The starting design is an antibody Fv modelled against a KANL3/Tex30 alpha/beta hydrolase-like domain-containing protein. All structures and effects described here are computed rather than measured.

Target sequence: MLAAGEAGLVDGLLLLSYPLHPPGRPSELRTAHLPKLTAPTVFAHGSRDPFGSLEEIEAARTLIAAPTSLVAVRGAGHDLFRVPRRAGADVAAEIVAAFLGLVG

Starting design: VH: EVQLVESGGGLVQPGGSLRLSCEASEITLSNYWMNWVRQAPGKGLEWVSIIRTDGKIYYADSVKGRFTISRDNSKNTMYLQMNSLRAEDTAVYYCARSTNNFAMHFWGQGTLVTVSS VL: QSVLTQPPSVSAAPGQKVTISCSGSSSYIYLADISWYQQLPGTAPKLLIYDNDLRASGIPDRFSGSKSGTSATLGITGLQTGDEADYYCGTWIVRINRYVFGGGTKLTVL

Backbone model:
């Protein structure tokens, strides 16, 4: 899990496989800092990620006051670049395009 | 059931003014990004303005300087003050709630503004 | 010419599949998060698709979105007569801080 940059120092944030909650414990949400984010934020998230479903990420992203985008990587788990039938470079290109488009 | 209800439309002469209102039920408007979108009779959709939860406001070039978006949190109401109205401002005006991805998830039913001599 | 270009009309029979395109420059399509809206006759628009391919709440999976290069596409399978409507693509253009809609596409179901 990695987050891009500090708010206020960059044009945008890129959150790869944001660990919204521990696997198996969906009520333990890590959302306290999201309302404080002020930069455009891209979530890139696997549809099989045990740290949060796409639906849970959709709800969490609404807490951010700045623009957001969600790149749903179908078939990926927590390792976002390990997708059956897709090269990791293609996944990375999609994520970079979303980030550049949101930050502009 | 969330509802957005526009009001304040009507017939006005060129150069005149109107204030449109958008009242919400079952949501607090200040927690959402809110838009005005208009549609001239027989034409497509045209975005007019947005007010964001962080207070940032943007306008379409066609209305900038003449229209002002605002909200009154105590009345849970968004407004569009329209000044110096022109015939091309004739349209149904919708308010629409968007999320922070700019997509407009909820729409009102619209209020008609007619600008004619 | 519109920043986002859609065909003025498309048609297909019930049960068939149709696609509606939304074209523009790479900066308006490849780098954008495209939304799709349905407007049934006499009604307000309704969101179908956002962030290029995510379905809005309550939208059946026979509606889908995709994009490639300079074109975004709304796909509708299993066409029903109730799908007869105007369809608009839309996106926020960060560089100019404006939201834009395509010109709209009228779908006729035989």
């Amino acid at each position: 899990m990695l987050a891009a940059g500090e708010a206020g120092l960059v044009d945008g944030l890129l959150l790869l496989s944001y660990p919204l909650h521990p696997p198996g414990r969906p009520s333990e949400l890590r959302t306290a800092h999201l309302p404080k984010l002020t930069a455009p934020t891209v979530f890139a998230h696997g549809s099989r990620d045990p740290f949060g479903s796409l639906e849970e990420i959709e709800a969490a992203r609404t807490l951010i006051a700045a623009p957001t985008s969600l790149v749903a990587v179908r078939g990926a788990g927590h390792d976002l670049f390990r997708v059956p039938r897709r090269a990791g470079a293609d996944v990375a290109a999609e994520i970079v395009a979303a980030f550049l488009g949101l930050v502009g | 059931e969330v509802q957005l209800v526009e009001s304040g439309g009507g017939l006005v002469q060129p150069g005149g003014s109107l204030r449109l209102s958008c009242e919400a039920s079952e949501i607090t408007l200040s927690n959402y990004w809110m838009n005005w979108v208009r549609q001239a009779p027989g034409k497509g959709l045209e975005w007019v303005s947005i007010i964001r939860t962080d207070g940032k406001i943007y306008y379409a070039d066609s209305v900038k300087g003449r229209f002002t978006i605002s909200r009154d949190n105590s009345k849970n109401t968004m407004y569009l003050q329209m000044n110096s109205l022109r015939a091309e401002d004739t349209a149904v005006y919708y308010c629409a709630r968007s999320t922070n991805n700019f997509a407009m998830h909820f729409w009102g039913q619209g209020t008609l503004v007619t600008v004619s001599s | 010419q519109s920043v986002l270009t859609q065909p003025p009309s498309v048609s297909a029979a019930p049960g068939q599949k149709v696609t509606i395109s939304c074209s523009g420059s790479s900066s308006y399509i490849y780098l954008a998060d495209i939304s799709w809206y349905q407007q049934l006759p006499g009604t307000a628009p309704k969101l179908l698709i956002y962030d290029n391919d995510l379905r809005a709440s309550g939208i059946p999976d026979r509606f889908s979105g995709s994009k490639s290069g300079t074109s975004a596409t709304l796909g509708i399978t299993g066409l029903q007569t109730g799908d007869e409507a105007d369809y608009y693509c839309g996106t926020w253009i960060v560089r100019i801080n404006r939201y834009v809609f395509g010109g709209g596409t009228k779908l006729t179901v035989l």

Numbering runs sequentially along each chain. Binder residues are marked VH or VL, and unmarked residues belong to the target.

VH covers a target loop, with VH W33 against A66 and P67, and VH R52 and VH F102 also against P67. VH N100 hydrogen-bonds to T68 and the backbones of R61 and I64. Along the adjoining strand, VL D33 hydrogen-bonds to S69, VL L54 rests on L70, and VL D51 bonds to the L70 backbone while forming a salt bridge with R61. VL Y50 hydrogen-bonds to E58. Near the target's C-terminus, VL Y30 and VL L31 meet A97, and VL V94 meets L102 and G104.

## Round 1: VH F102->Y

The VH F102->Y variant is predicted to be less able to bind the target. The CDR-H3 phenylalanine lies against P67, whereas the tyrosine variant has no reliable pose. The added hydroxyl may be hard to accommodate at this nonpolar contact.

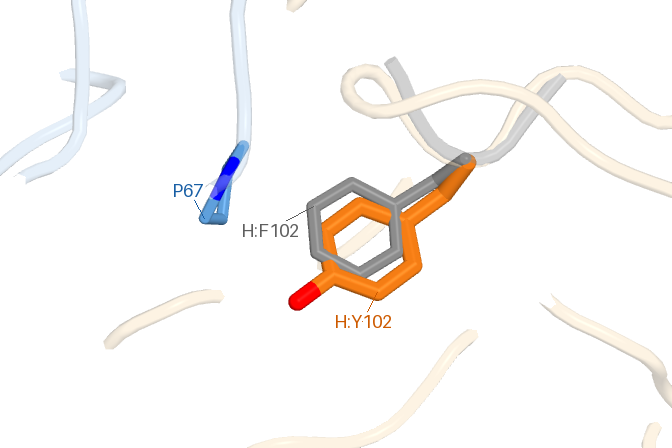
VH F102->Y beside P67, overlaid on the earlier pose, with the old side chain gray, the new one orange and target residues blue. These views use one predicted model apiece and draw its polar contacts as dashes; a bond that most other predictions lack is treated as absent in the text.

## Round 2: VL D53->N

With VL D53->N, the Fv is expected to associate more readily, and this variant becomes the running best. The CDR-L2 aspartate has no stable contact, while asparagine just grazes E94. Removing a negative charge near that glutamate plausibly relieves repulsion.

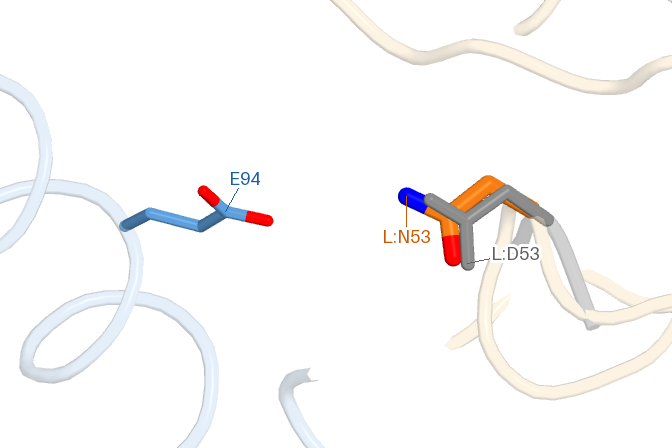
VL D53->N beside E94.

## Round 3: VH W33->L and VL D33->E

Together, VH W33->L and VL D33->E greatly impair predicted binding, and no dependable pose emerges. Leucine offers less surface than the CDR-H1 tryptophan covering A66 and P67, and glutamate lengthens the CDR-L1 side chain that bonds to S69. This round cannot separate their effects.

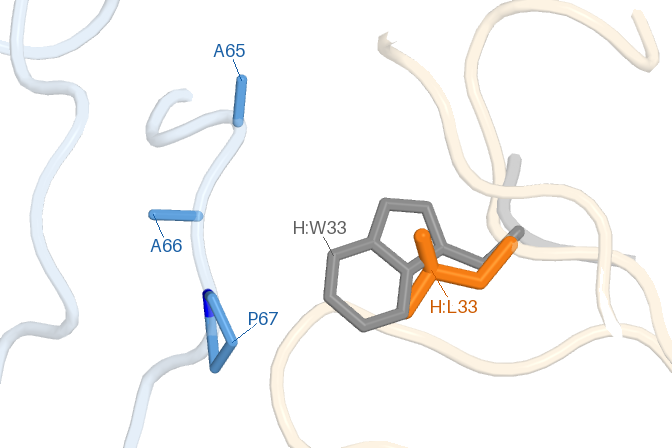
VH W33->L with A65, A66 and P67, overlaid on the earlier pose.

## Round 4: VL D33->Y

VL D33->Y leaves the Fv far less able to bind in the prediction. The aspartate's hydrogen bond to S69 gives way to an uncertain docking. A bulky ring probably does not fit where a short polar group meets the strand.

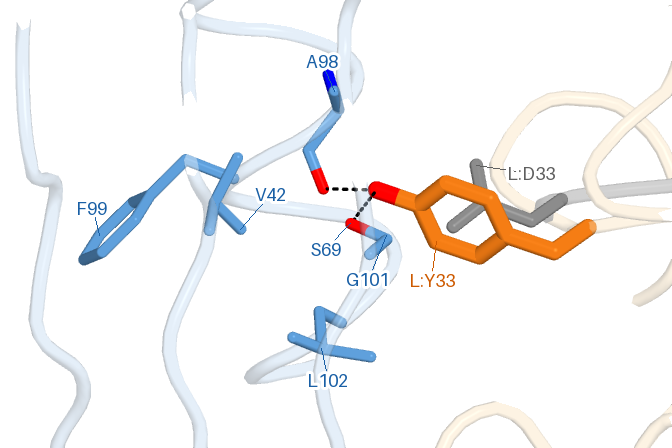
VL D33->Y with V42, S69, A98, F99, G101 and L102.

## Round 5: VH D54->T and VL D33->F

The variant carrying VH D54->T and VL D33->F is expected to associate far less readily, and its placement is unreliable. VH D54, in CDR-H2, only brushes A65, whereas phenylalanine at VL 33 cannot hydrogen-bond to S69. Round 4 makes the ring the likelier cause, though neither substitution is tested alone.

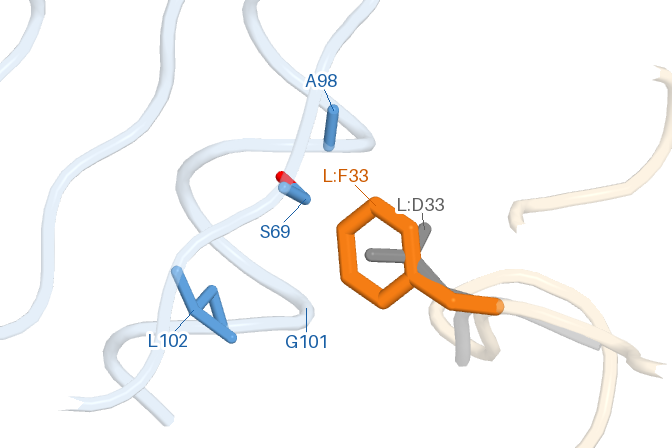
VL D33->F with S69, A98, G101 and L102.

## Round 6: VH R52->L

VH R52->L sharply weakens predicted binding. The CDR-H2 arginine rests against P67, and the leucine variant has no trustworthy pose. Although leucine suits nonpolar surfaces, it may lack the reach or polar tip this position needs.

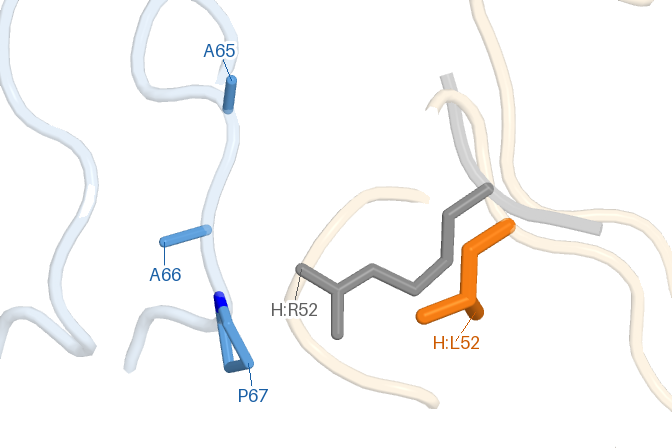
VH R52->L with A65, A66 and P67.

## Round 7: VH T53->Y

The VH T53->Y variant is predicted to be much less able to bind. Threonine makes only glancing contact with A65, yet with tyrosine the pose becomes uncertain. So small a contact does not explain the loss, but the ring might crowd the target loop or reshape CDR-H2.

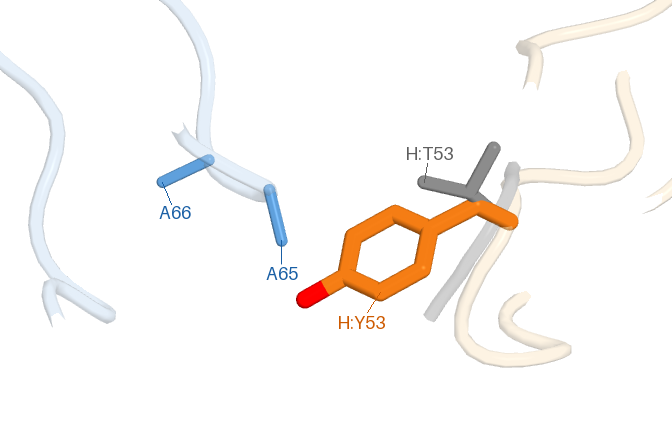
VH T53->Y with A65 and A66, overlaid on the earlier pose.

## Round 8: VL D33->E

With VL D33->E alone, the Fv is expected to associate less readily, again without a dependable pose. Glutamate keeps the charge, so its extra methylene probably misplaces the group that bonds to S69. The loss is smaller than in round 3, suggesting that VH W33->L adds a cost there.

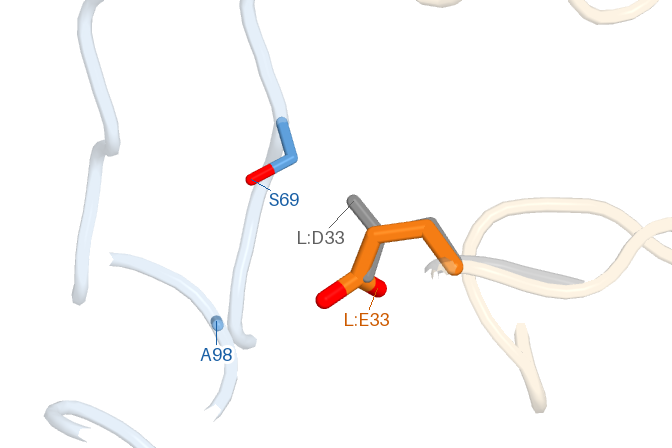
VL D33->E with S69 and A98.

## Round 9: VH W33->K and VL L31->M

Combining VH W33->K with VL L31->M severely impairs predicted binding and leaves the docking unresolved. Lysine replaces the broad ring over A66 and P67 with a flexible, charged chain, while methionine replaces the leucine against A97. Losing tryptophan is the more drastic change, but the blame cannot be assigned.

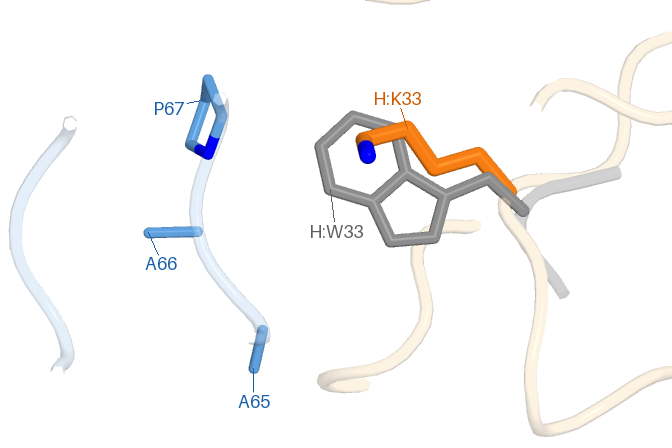
VH W33->K with A65, A66 and P67, overlaid on the earlier pose.

## Round 10: VL Y28->N and VL V94->F

The variant with VL Y28->N and VL V94->F is predicted to be about as able to bind, so the running best stays. Neither residue at VL 28 has a lasting contact. In CDR-L3, phenylalanine keeps valine's contact with L102 and trades G104 for P67, while VH R52 loses P67. These exchanges may cancel out.

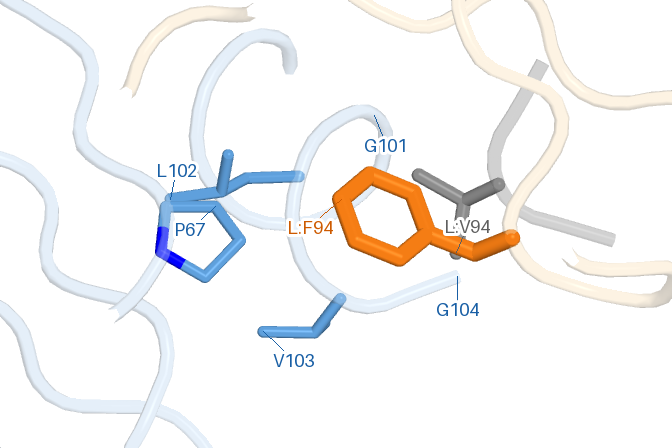
VL V94->F with P67, G101, L102, V103 and G104.

## Round 11: VL Y30->R and VL Y50->H

With VL Y30->R and VL Y50->H, the Fv is expected to associate far more readily, and both substitutions are carried forward. VL Y30 no longer holds A97 in the running best, and arginine makes no stable contact either. At framework position VL 50, histidine keeps the hydrogen bond to E58 but loses tyrosine's packing, while VH N101 gains contact with R61.

The smaller ring may let the Fv settle closer, or the added positive charge may suit nearby glutamates. Neither substitution can be credited alone.

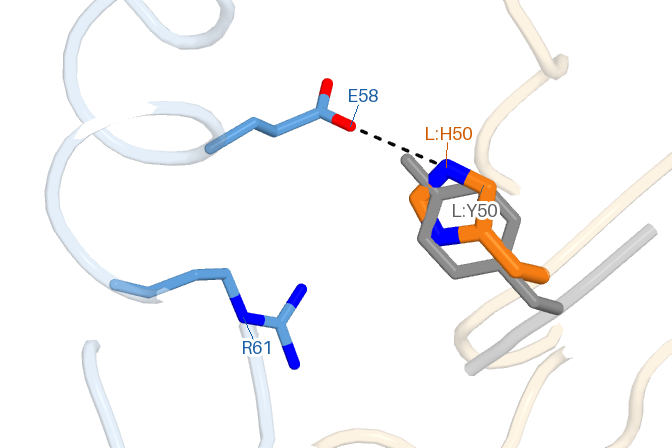
VL Y50->H with E58 and R61.

## Round 12: VL D33->N

VL D33->N improves predicted binding and joins the running best. Asparagine keeps the hydrogen bond to S69, packs against that residue and adds a bond to the T68 backbone. It matches aspartate in size but can also donate hydrogen bonds, which may explain why it suits a site where glutamate, tyrosine and phenylalanine fare poorly.

The gain comes despite three lost contacts: VH N101 with R61, VL L31 with G101, and VL H50 with E58.

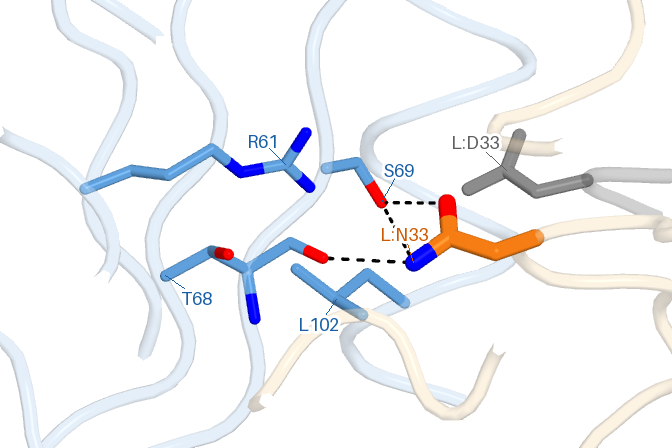
VL D33->N with R61, T68, S69 and L102.

## Round 13: VH M104->F

The VH M104->F variant is predicted to bind about as well as the running best and is not kept. Neither side chain at this CDR-H3 position consistently reaches the target, which probably explains the indifference.

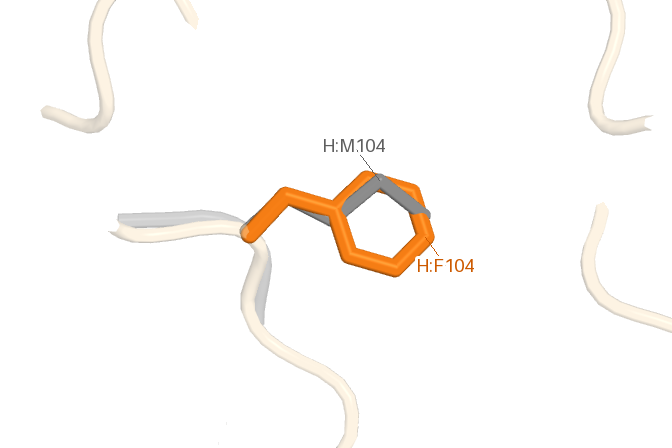
VH M104->F, with no target residue close enough to draw.

## Round 14: VL R30->N

With VL R30->N, the Fv is expected to associate about as readily, and arginine stays. In the running best, VL R30 now lies against L100 and hydrogen-bonds to the G104 backbone. The shorter asparagine meets G101 instead, so arginine's contacts appear replaceable.

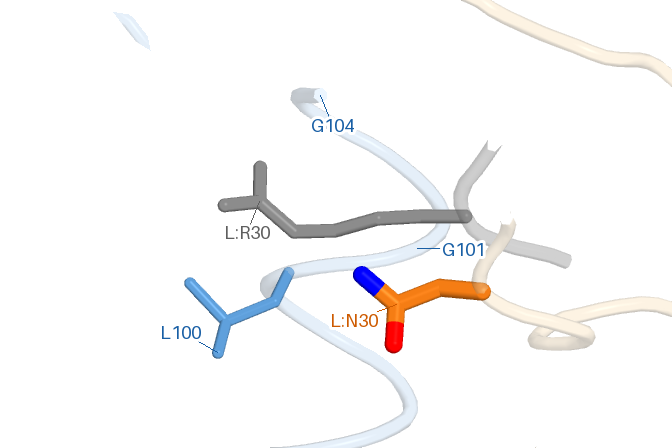
VL R30->N with L100, G101 and G104.

## Round 15: VL R30->H

VL R30->H scarcely moves predicted binding and is not adopted. Histidine gives up L100 and G104 and only skims A97. Together with round 14, this suggests that neither arginine's length nor its charge is essential here.

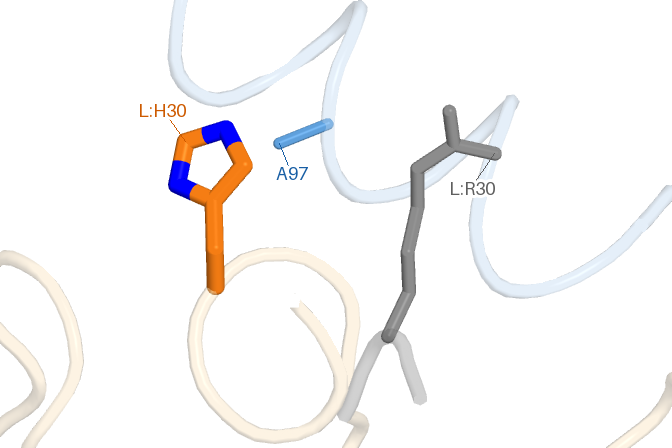
VL R30->H beside A97, with the old binder overlaid on the new pose.

## Round 16: VL A32->T

The VL A32->T variant is predicted to be about equally able to bind, so alanine remains. Alanine lightly touches G101 and L102, while threonine sits more firmly against G101. This small addition of surface at the helix end apparently contributes little.

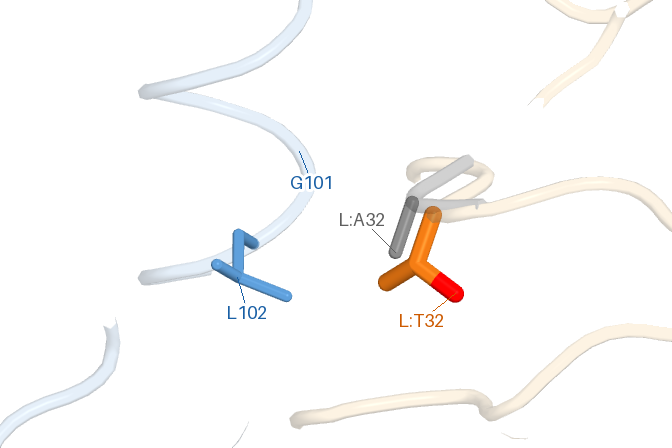
VL A32->T with G101 and L102.

## What the target asks of a binder

The overall best is the round 12 design, carrying VL Y30->R, VL D33->N, VL Y50->H and VL D53->N. Its interface is confidently modelled, and its predicted binding is far better than that of the starting design.

Final design: VH: EVQLVESGGGLVQPGGSLRLSCEASEITLSNYWMNWVRQAPGKGLEWVSIIRTDGKIYYADSVKGRFTISRDNSKNTMYLQMNSLRAEDTAVYYCARSTNNFAMHFWGQGTLVTVSS VL: QSVLTQPPSVSAAPGQKVTISCSGSSSYIRLANISWYQQLPGTAPKLLIHDNNLRASGIPDRFSGSKSGTSATLGITGLQTGDEADYYCGTWIVRINRYVFGGGTKLTVL

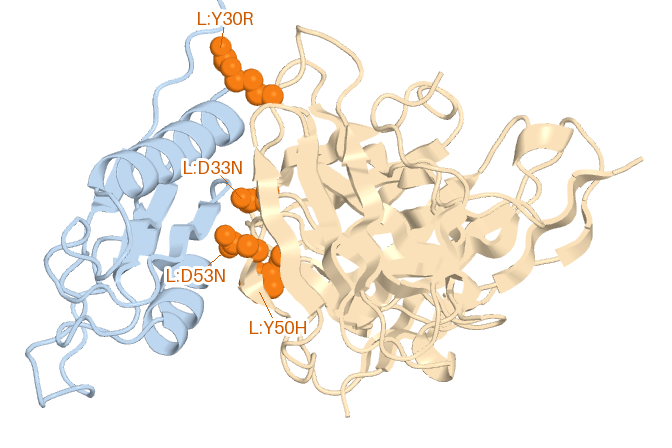
The whole final complex, with the target pale blue, the binder pale orange and side chains that differ from the start as orange spheres.

The predictions favor covering A66 and P67 with VH W33, VH R52 and VH F102. Along T68 to L70, they favor short hydrogen-bonding side chains, especially asparagine at VL 33. VH N100, VL D51 and VL L54 also hold this strand throughout, though none is tested by substitution, and VL D51 pairs with R61 despite lying near the like-charged E58.

A neutral amide is preferred to aspartate at VL 53, near E94. Histidine at VL 50 arrives together with arginine at VL 30, although the latter can then become asparagine or histidine with little predicted effect. VL 32, VL 94 and VH 104 also tolerate the changes tried.

The predictions argue against longer or aromatic side chains at VL 33, tyrosine at VH 53 or VH 102, leucine at VH 52 and, less certainly, giving up the tryptophan at VH 33.